At one end of a helix on this target sits a phenylalanine, a broad, greasy, aromatic side chain right beside a charged loop. The target was the DNA/RNA-binding protein Alba from the TACK group of archaea, a small protein that binds nucleic acids.

Target sequence: MTEEKQEKEAAPKEEEKPQPKTPSPSENIVLIGKKPVMNYVVACLTFFNSGAKKVIVKARGRAISRAVDTVELLRRAFVKDVQLQNITIGTEEVTRAEGQKANVSSIEIALVKP

That phenylalanine is Phe78. Ala77 and Leu73 precede it on the same helix, while a second helix offers Met38, Val42 and Leu45, with the polar Asn39, Thr46 and Asn49 among them. Just past Phe78 the surface turns charged, with Lys80 and Asp81, and Lys113 lies in another loop. A binder here had to satisfy both grease and charge.

The binder was a nanobody, a single antibody domain that reaches its target mainly through three loops, CDR1, CDR2 and CDR3. Its residues are numbered sequentially along the chain shown.

Starting nanobody: QVQLQESGGGLVQAGGSLRLSCAASGSPVSINVMTWYRQAPGKQREWVATMLPNGKTYYASSVEGRFTLSRDNAKNTVYLQMNSLKPEDTAVYYCNLNRGGDFYWGQGTQVTVSS

Co-folded model of the target and the binder:
């Protein structure tokens, strides 16, 4: 009956890099990890249900495919008027378990509810 | 014209159980995404559980194994069975109906779990 999904909610910019004086960020971020797609869809829904107009979905490496799956399931079945404001791709340098550095692909998908 | 009414909240001892109800009007629960959220004083609203139209359910890790979401389509009502309650479950519980991106909220029902 129930398929287990665990919630992973990305708080709006919860960690603060030192900034001289920073206006409160308005972005709501969902970081895609290894959980099922539906967990990340629910995270996006939680932001939109709370009145957010913009949600940022971020992923790197193997999680990129899951980020796209998340956005498409959200759009197709849950928030049909959501729009992709932009998609940014890039490269991040990461340190592997043995201290080796590697470059991994990254994606940032901005979703806007009109 | 969608309206939601939560009920079933109250005061309960830790380890106890409660069943929350969300009665809907204006749209069938069977074709909408039904979600429970909760909000404790001074905290952000937290997702609890979601039921899809096809009946699949999803739970936050903090409640999995203890809470069960179900529905009665004839009564147009969704239920949240809450077992093994902890003081950390104390919050106002809100029902949400999502009709393709249109969100409807109930008034909330208070759940208080005493130690």
């Amino acid at each position: 009956m129930t398929e287990e999904k665990q919630e992973k909610e990305a708080a709006p910019k919860e960690e603060e890099k030192p900034q001289p004086k920073t206006p409160s960020p308005s972005e709501n971020i969902v970081l895609i990890g290894k959980k099922p797609v539906m967990n990340y869809v629910v995270a996006c829904l939680t932001f939109f249900n709370s009145g957010a107009k913009k949600v940022i979905v971020k992923a790197r490496g193997r999680a990129i495919s899951r980020a796209v799956d998340t956005v498409e399931l959200l759009r197709r079945a849950f928030v049909k008027d959501v729009q992709l404001q932009n998609i940014t791709i890039g490269t991040e340098e990461v340190t592997r378990a043995e201290g080796q550095k590697a470059n991994v692909s990254s994606i940032e998908i901005a979703l806007v509810k009109p | 014209q969608v309206q939601l009414q939560e009920s079933g909240g109250g005061l309960v001892q830790a380890g106890g159980s409660l069943r929350l109800s969300c009665a809907a009007s204006g749209s069938p629960v069977s074709i909408n995404v039904m979600t429970w959220y909760r909000q404790a004083p001074g905290k952000q609203r937290e997702w609890v559980a979601t039921m899809l139209p096809n009946g699949k359910t999803y739970y936050a890790s903090s409640v999995e194994g203890r809470f069960t979401l179900s529905r009665d389509n004839a009564k147009n009502t969704v239920y949240l069975q809450m077992n093994s309650l902890k003081p950390e479950d104390t919050a106002v519980y809100y029902c949400n109906l999502n009709r393709g991106g249109d969100f409807y909220w109930g008034q909330g029902t208070q759940v208080t779990v005493s130690s």

Nothing here was measured: the structures were generated by models, and the effects on binding were predicted by scoring those modelled interfaces. Each candidate below was compared with the running best, which at first was the starting nanobody. No reliable placement on the target could be modelled for that start.

The first candidate carried threonine in place of Asn96, early in the binder's CDR3. With no dependable pose, nothing could be said about what Asn96 touched. Owing to threonine in place of Asn96, the complex weakened, by prediction, and the start remained the running best. The variant had no trustworthy pose either, so the contacts could not explain the drop.

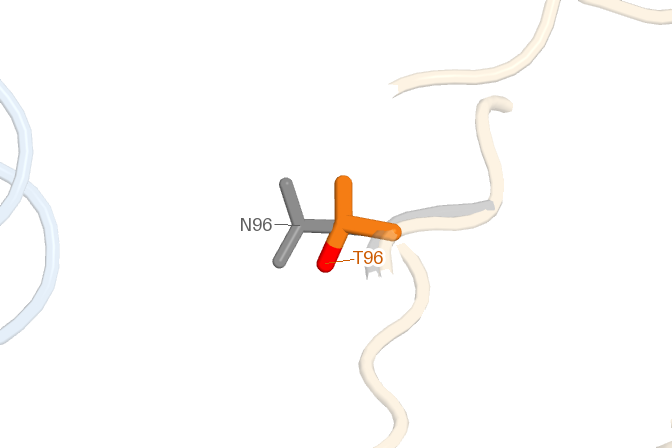
Threonine in place of Asn96, new side chain orange and old one gray, with the old binder laid onto the new pose and no target residue close enough to be drawn. The close-ups each come from a single predicted structure, whose polar contacts are dashed; the text follows the consensus of the predictions, so the two can differ.

The next candidate put arginine in place of Asp102, near the end of CDR3, swapping a negative charge for a positive one. The role of Asp102 was unknown for the same reason as before. With the running best as the baseline, arginine in place of Asp102 raised the predicted affinity for the target, and this design became the running best. Its pose could now be read, yet Arg102 held no lasting contact with the target, so the contacts left the gain unexplained.

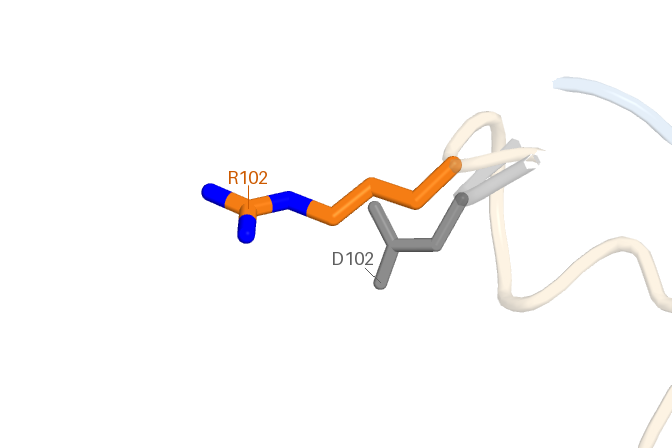
Arginine in place of Asp102, with no target residue close enough to be drawn.

Two edits came together next: phenylalanine in place of Tyr58 in CDR2, and glutamine in place of Gly100 in CDR3. Tyr58 had packed against the target's Met38, and the backbone of Gly100 had hydrogen-bonded to the backbone of Lys80. The effect of the pair on binding, judged against the running best, was predicted to be a large reduction, and the running best stayed. No reliable interface remained to inspect. The first edit removed only a hydroxyl and the second added a long polar side chain, but the pair could not be separated.

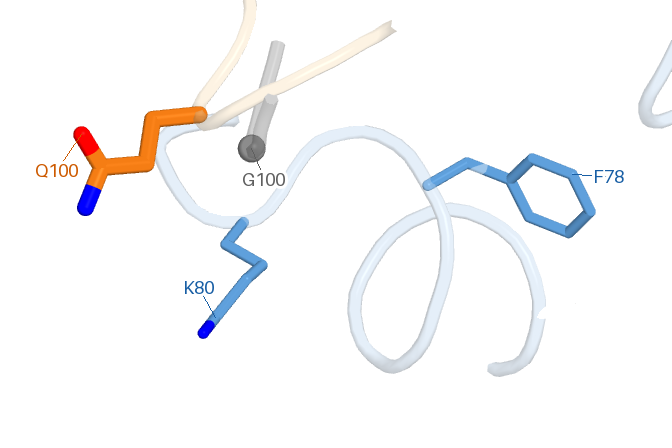
Glutamine in place of Gly100, laid onto the earlier design's pose, with the target's Phe78 and Lys80.

Another paired candidate placed asparagine in place of Gly101 and tyrosine in place of Phe103, both in CDR3. Gly101 had used its backbone twice, hydrogen-bonding to the backbone of Phe78 and to Lys113, while Phe103 had packed on Leu45, Phe48 and Asn49. The double variant bound the target far worse, probably, and was set aside. Its pose could not be trusted, and the result did not show which edit was to blame.

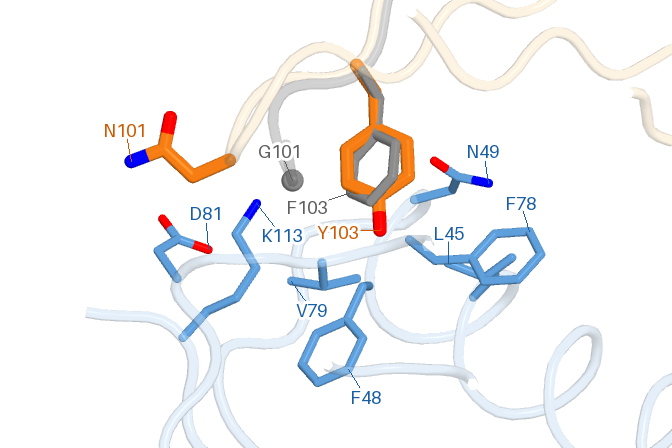
Asparagine in place of Gly101 and tyrosine in place of Phe103, laid onto the earlier design's pose, with target residues including Leu45, Phe48, Asn49 and Phe78.

Then Gly101 was tested alone, with alanine in its place, the smallest side chain that could be added. The old glycine still made its backbone bonds to Phe78 and Lys113. As a result of alanine in place of Gly101, predicted affinity decreased sharply, and the running best was unchanged. The modelled interface was no longer dependable. Since a single methyl group was the whole difference, the likely reason was that this spot had little room for any side chain.

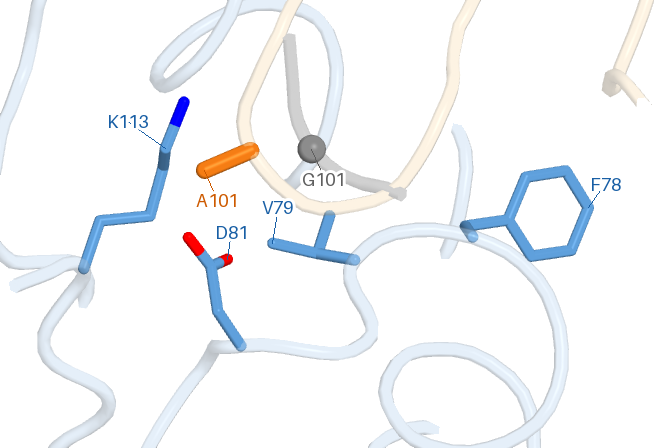
Alanine in place of Gly101, laid onto the earlier design's pose, with the target's Phe78, Val79, Asp81 and Lys113.

The following candidate joined isoleucine in place of Leu52, in CDR2, to glutamine in place of Phe103. Leu52 had packed on Ala77 and Phe78, and Phe103 on Leu45, Phe48 and Asn49. Owing to the two edits together, the complex weakened greatly, according to the prediction, and the running best held its place. No pose stood up. Glutamine is polar where an aromatic ring had faced mostly greasy residues, a plausible cause, though the isoleucine came with it.

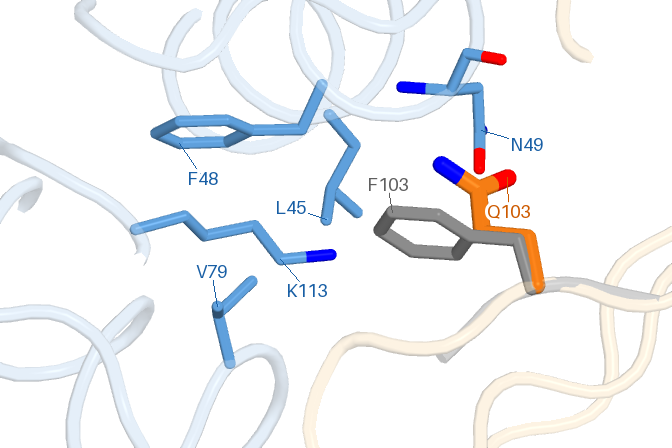
Glutamine in place of Phe103, laid onto the earlier design's pose, with target residues including Leu45, Phe48 and Asn49.

Tyr58 came up again, this time alone, with tryptophan in place of Tyr58. The tyrosine had packed on Met38. With the running best as the baseline, tryptophan in place of Tyr58 lowered the predicted affinity for the target, and the edit was not kept. The new contacts could not be read with confidence. Tryptophan is also aromatic but bulkier, so size may have been the trouble.

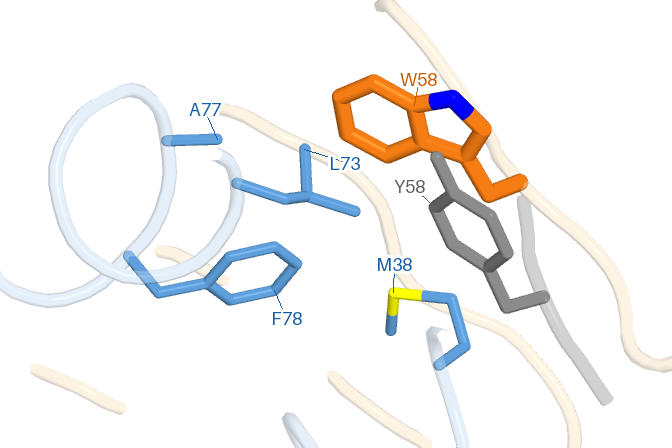
Tryptophan in place of Tyr58, with the target's Met38, Leu73, Ala77 and Phe78.

Proline in place of Asn96 was next, paired with aspartate in place of Gly101. Asn96 had made only fleeting contact with Asn49, while Gly101 supplied its backbone bonds to Phe78 and Lys113. The effect of the pair on binding, judged against the running best, was predicted to be a large reduction, so neither edit went forward. The pose was lost. Aspartate again put a side chain where even alanine had fared badly, which may have been enough, though proline's share was unknown.

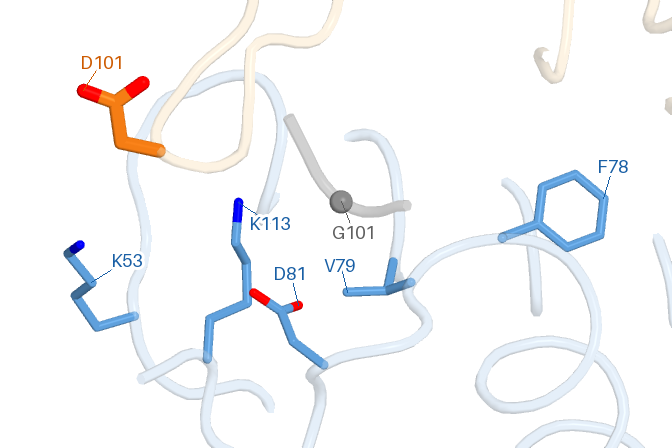
Aspartate in place of Gly101, laid onto the earlier design's pose, with target residues including Phe78, Asp81 and Lys113.

Another pair followed: proline in place of Val33, in CDR1, and isoleucine in place of Leu52. Val33 had packed on Phe78, and Leu52 on Ala77 and Phe78. The double variant bound the target better, probably, and became the running best. Both new residues kept the contacts of the old ones, but the binder shifted. Tyr37 now packed on Val42, Tyr58 gained Leu73, and the backbone of Gly101 bonded to Asn49 instead of Lys113. Asn98 lost a hydrogen bond to the backbone of Phe78, and Phe103 lost Phe48. The shift probably mattered more than the swapped side chains' own contacts.

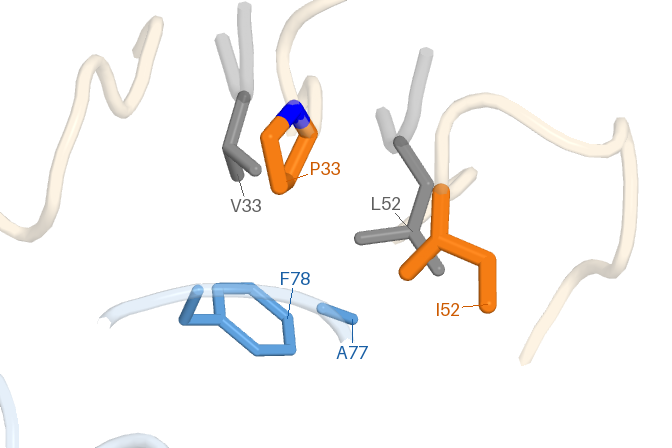
Proline in place of Val33 and isoleucine in place of Leu52, with the target's Ala77 and Phe78.

Serine in place of Pro53, in CDR2, then came with asparagine in place of Gly100. Pro53 had no lasting contact, and Gly100 merely grazed Phe78, Val79 and Lys113. As a result of the two edits, predicted affinity increased, and the pair was carried forward. Ser53 still touched nothing steadily, whereas Asn100 hydrogen-bonded through its side chain to the backbone of Lys80 and also bonded to Asp81. A polar side chain suited this polar edge, which probably helped, but the edits were never separated.

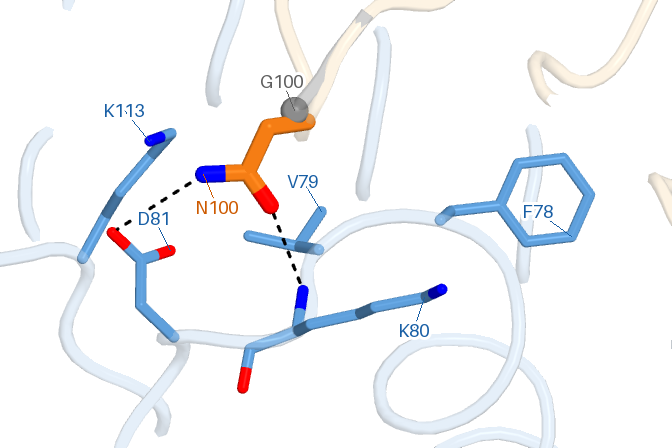
Asparagine in place of Gly100, with the old binder laid onto the new pose and target residues including Phe78, Lys80 and Asp81.

The next candidate combined aspartate in place of Tyr58 with asparagine in place of Gly101. Tyr58 had packed on Met38 and Leu73, and the backbone of Gly101 had bonded to Asn49 and to the backbone of Phe78. Owing to this pair, the complex weakened greatly, as modelled, and the running best stayed. No trustworthy interface was left. A negative charge in place of a ring facing two greasy residues was a likely fault, but the edit at Gly101 could equally have done the harm.

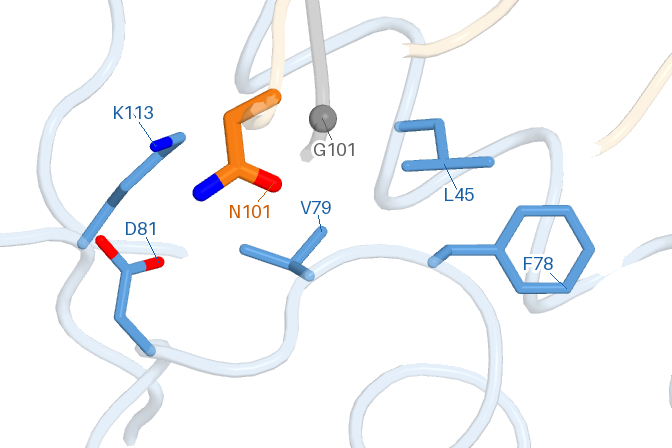
Asparagine in place of Gly101, laid onto the earlier design's pose, with target residues including Leu45, Phe78 and Asp81.

Methionine in place of Thr50, in CDR2, was tried with tyrosine in place of Asn98, in CDR3. Thr50 had packed on Met38 and Phe78, and Asn98 on Phe78. With the running best as the baseline, the pair lowered the predicted affinity for the target by a wide margin, and both were dropped. The binder settled in a different pose, where Met50 touched Met38, Leu45 and Phe78, and Tyr98 touched Val42, Ala43 and Thr46. Both side chains were larger than those they replaced, which may have forced the move. More greasy contact had not meant better binding.

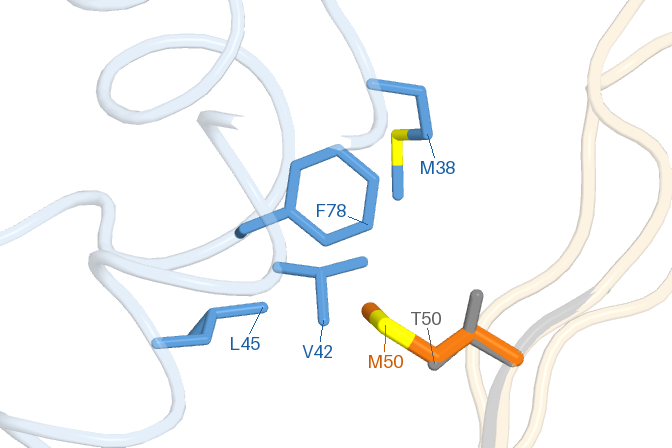
Methionine in place of Thr50, with the old binder laid onto the new pose and the target's Met38, Val42, Leu45 and Phe78.

Gly101 was then edited alone once more, with leucine in its place. Its backbone had been bonding to Asn49 and to the backbone of Phe78. The effect of leucine in place of Gly101 on binding, judged against the running best, was predicted to be a large reduction, and the running best was kept. The binder moved to another pose, and Leu101 only brushed Arg76. As with alanine, lack of room was the simplest inference.

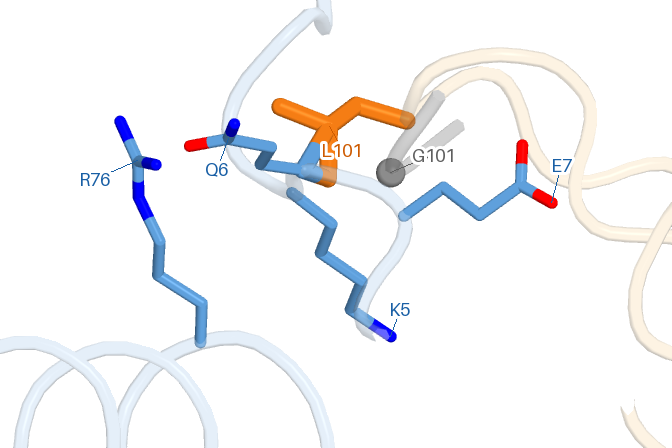
Leucine in place of Gly101, with the old binder laid onto the new pose and the target's Lys5, Gln6, Glu7 and Arg76.

Next came tryptophan in place of Phe103. The phenylalanine had packed on Leu45 and Asn49, and its backbone had bonded to Asn49. The tryptophan variant bound the target better, probably, and became the running best. Trp103 kept all of those contacts and added Thr46, while Asn98 regained its side-chain hydrogen bond to the backbone of Phe78. The larger aromatic surface likely covered more of the helix.

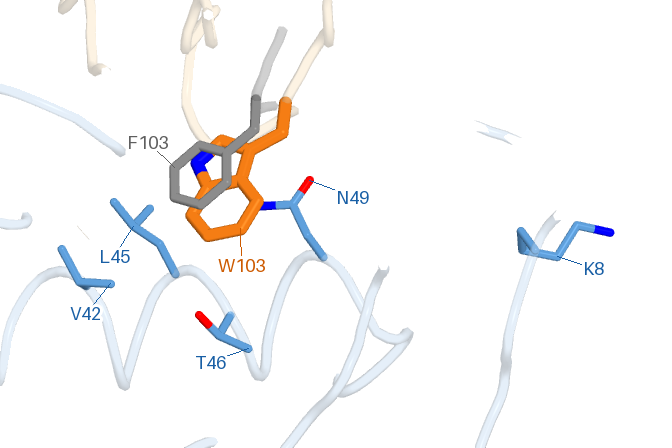
Tryptophan in place of Phe103, with target residues including Leu45, Thr46 and Asn49.

One candidate returned to an earlier position, with valine in place of Pro33. The proline had packed on Phe78. As a result of valine in place of Pro33, predicted affinity decreased, and proline stayed. Val33 still packed on Phe78, but elsewhere Asn98 lost its packing on Phe78 and Asn100 its bond to Asp81. Those losses in CDR3 probably accounted for the drop.

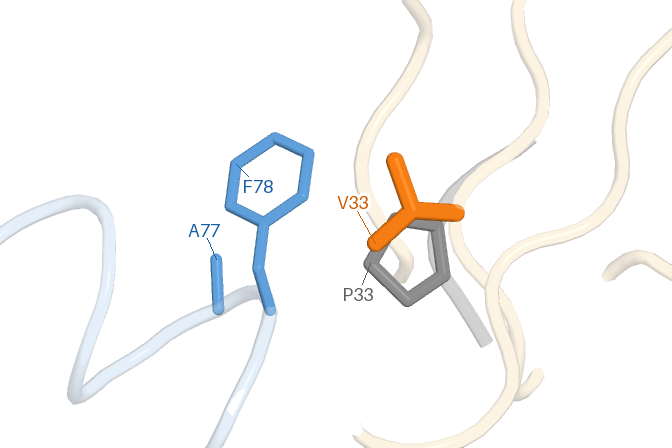
Valine in place of Pro33, with the target's Ala77 and Phe78.

Tyrosine in place of Arg102 followed. Arg102 had done no more than skim Asn49. Owing to tyrosine in place of Arg102, the complex stayed about as strong as before, by prediction, and the running best kept its arginine. Tyr102 skimmed Asn49 in the same way, though the pose shifted a little. A positive charge therefore seemed unnecessary here, and the earlier gain may have come from losing the aspartate.

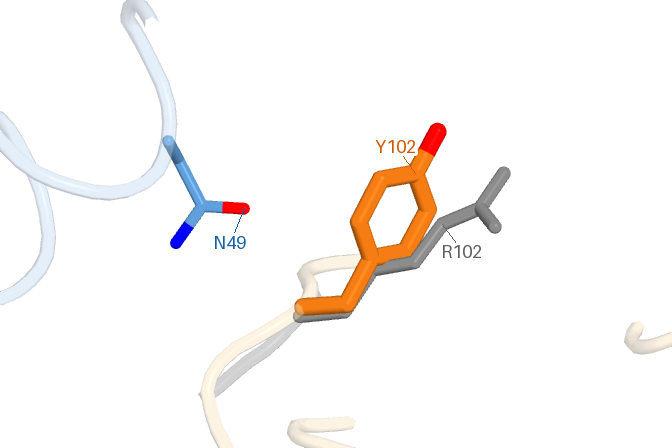
Tyrosine in place of Arg102, with the target's Asn49.

Valine in place of Tyr58 gave that position another solo test. Tyr58 had packed on Met38 and Leu73. With the running best as the baseline, valine in place of Tyr58 lowered the predicted affinity for the target by a wide margin, and tyrosine stayed. Val58 still reached Met38 but lost Leu73, as might be expected of a smaller side chain.

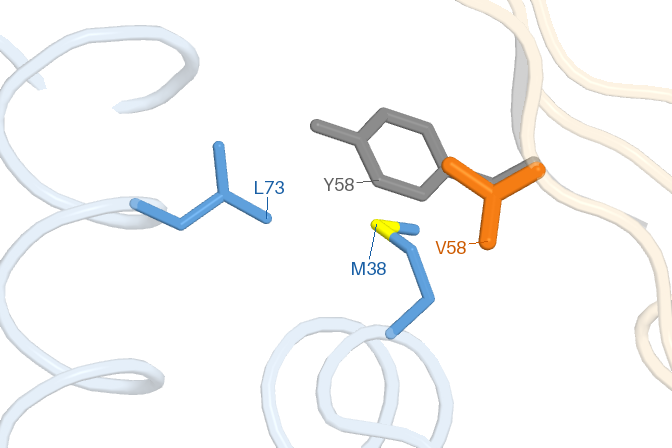
Valine in place of Tyr58, with the target's Met38 and Leu73.

Aspartate in place of Thr50 was paired with asparagine in place of Gly101. Thr50 had packed on Met38 and Phe78, and the backbone of Gly101 had bonded to Asn49 and Phe78. The effect of the pair on binding, judged against the running best, was predicted to be a large reduction, and neither was kept. No dependable pose survived. A charge set against two greasy residues was a poor match, but the edit at Gly101 again clouded the reading.

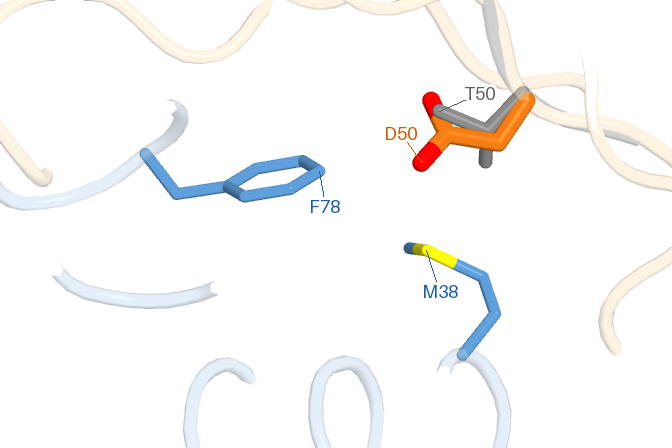
Aspartate in place of Thr50, laid onto the earlier design's pose, with the target's Met38 and Phe78.

That was the last candidate. The overall best was the design that gained tryptophan at position 103, predicted to bind far better than the start.

Final nanobody: QVQLQESGGGLVQAGGSLRLSCAASGSPVSINPMTWYRQAPGKQREWVATMISNGKTYYASSVEGRFTLSRDNAKNTVYLQMNSLKPEDTAVYYCNLNRNGRWYWGQGTQVTVSS

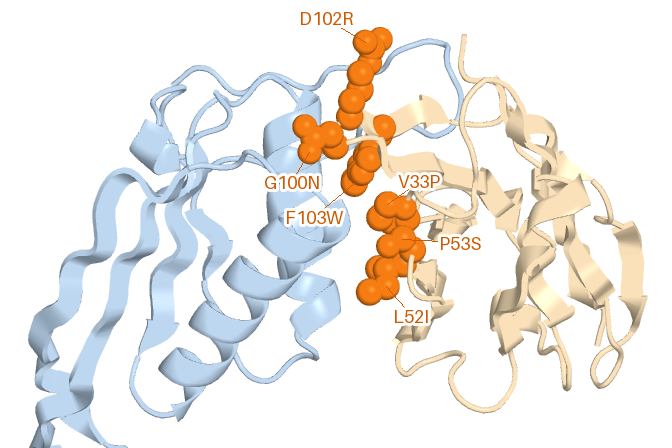
The whole final complex, target pale blue and binder pale orange, with the side chains that differ from the start as orange spheres.

What did this target want from a binder? The predictions favored a compact, mostly greasy cover over Phe78 and the neighboring helix. In the final model, Pro33, Thr50, Ile52 and Asn98 all packed on Phe78, while the framework residues Tyr37 and Trp47 covered Val42, with Trp47 also reaching Met38 and Asn39. Proline was favored over valine at 33. Position 50 seemed to want something small and uncharged, though both of its edits came with others.

Position 58 favored tyrosine: tryptophan and valine each did worse alone, and phenylalanine and aspartate failed in company. Position 103 favored a large aromatic, with tryptophan ahead of phenylalanine; tyrosine and glutamine failed only alongside other edits. Position 100 seemed to suit asparagine, whose side chain met Lys80 and Asp81, though its gain was shared with Ser53.

The firmest lesson was Gly101. Every replacement was predicted to be far worse, and alanine and leucine showed it alone, so the predictions favored leaving it bare, with its backbone free to bond to Asn49 and Phe78. At 102, arginine and tyrosine served about equally, and aspartate was best avoided.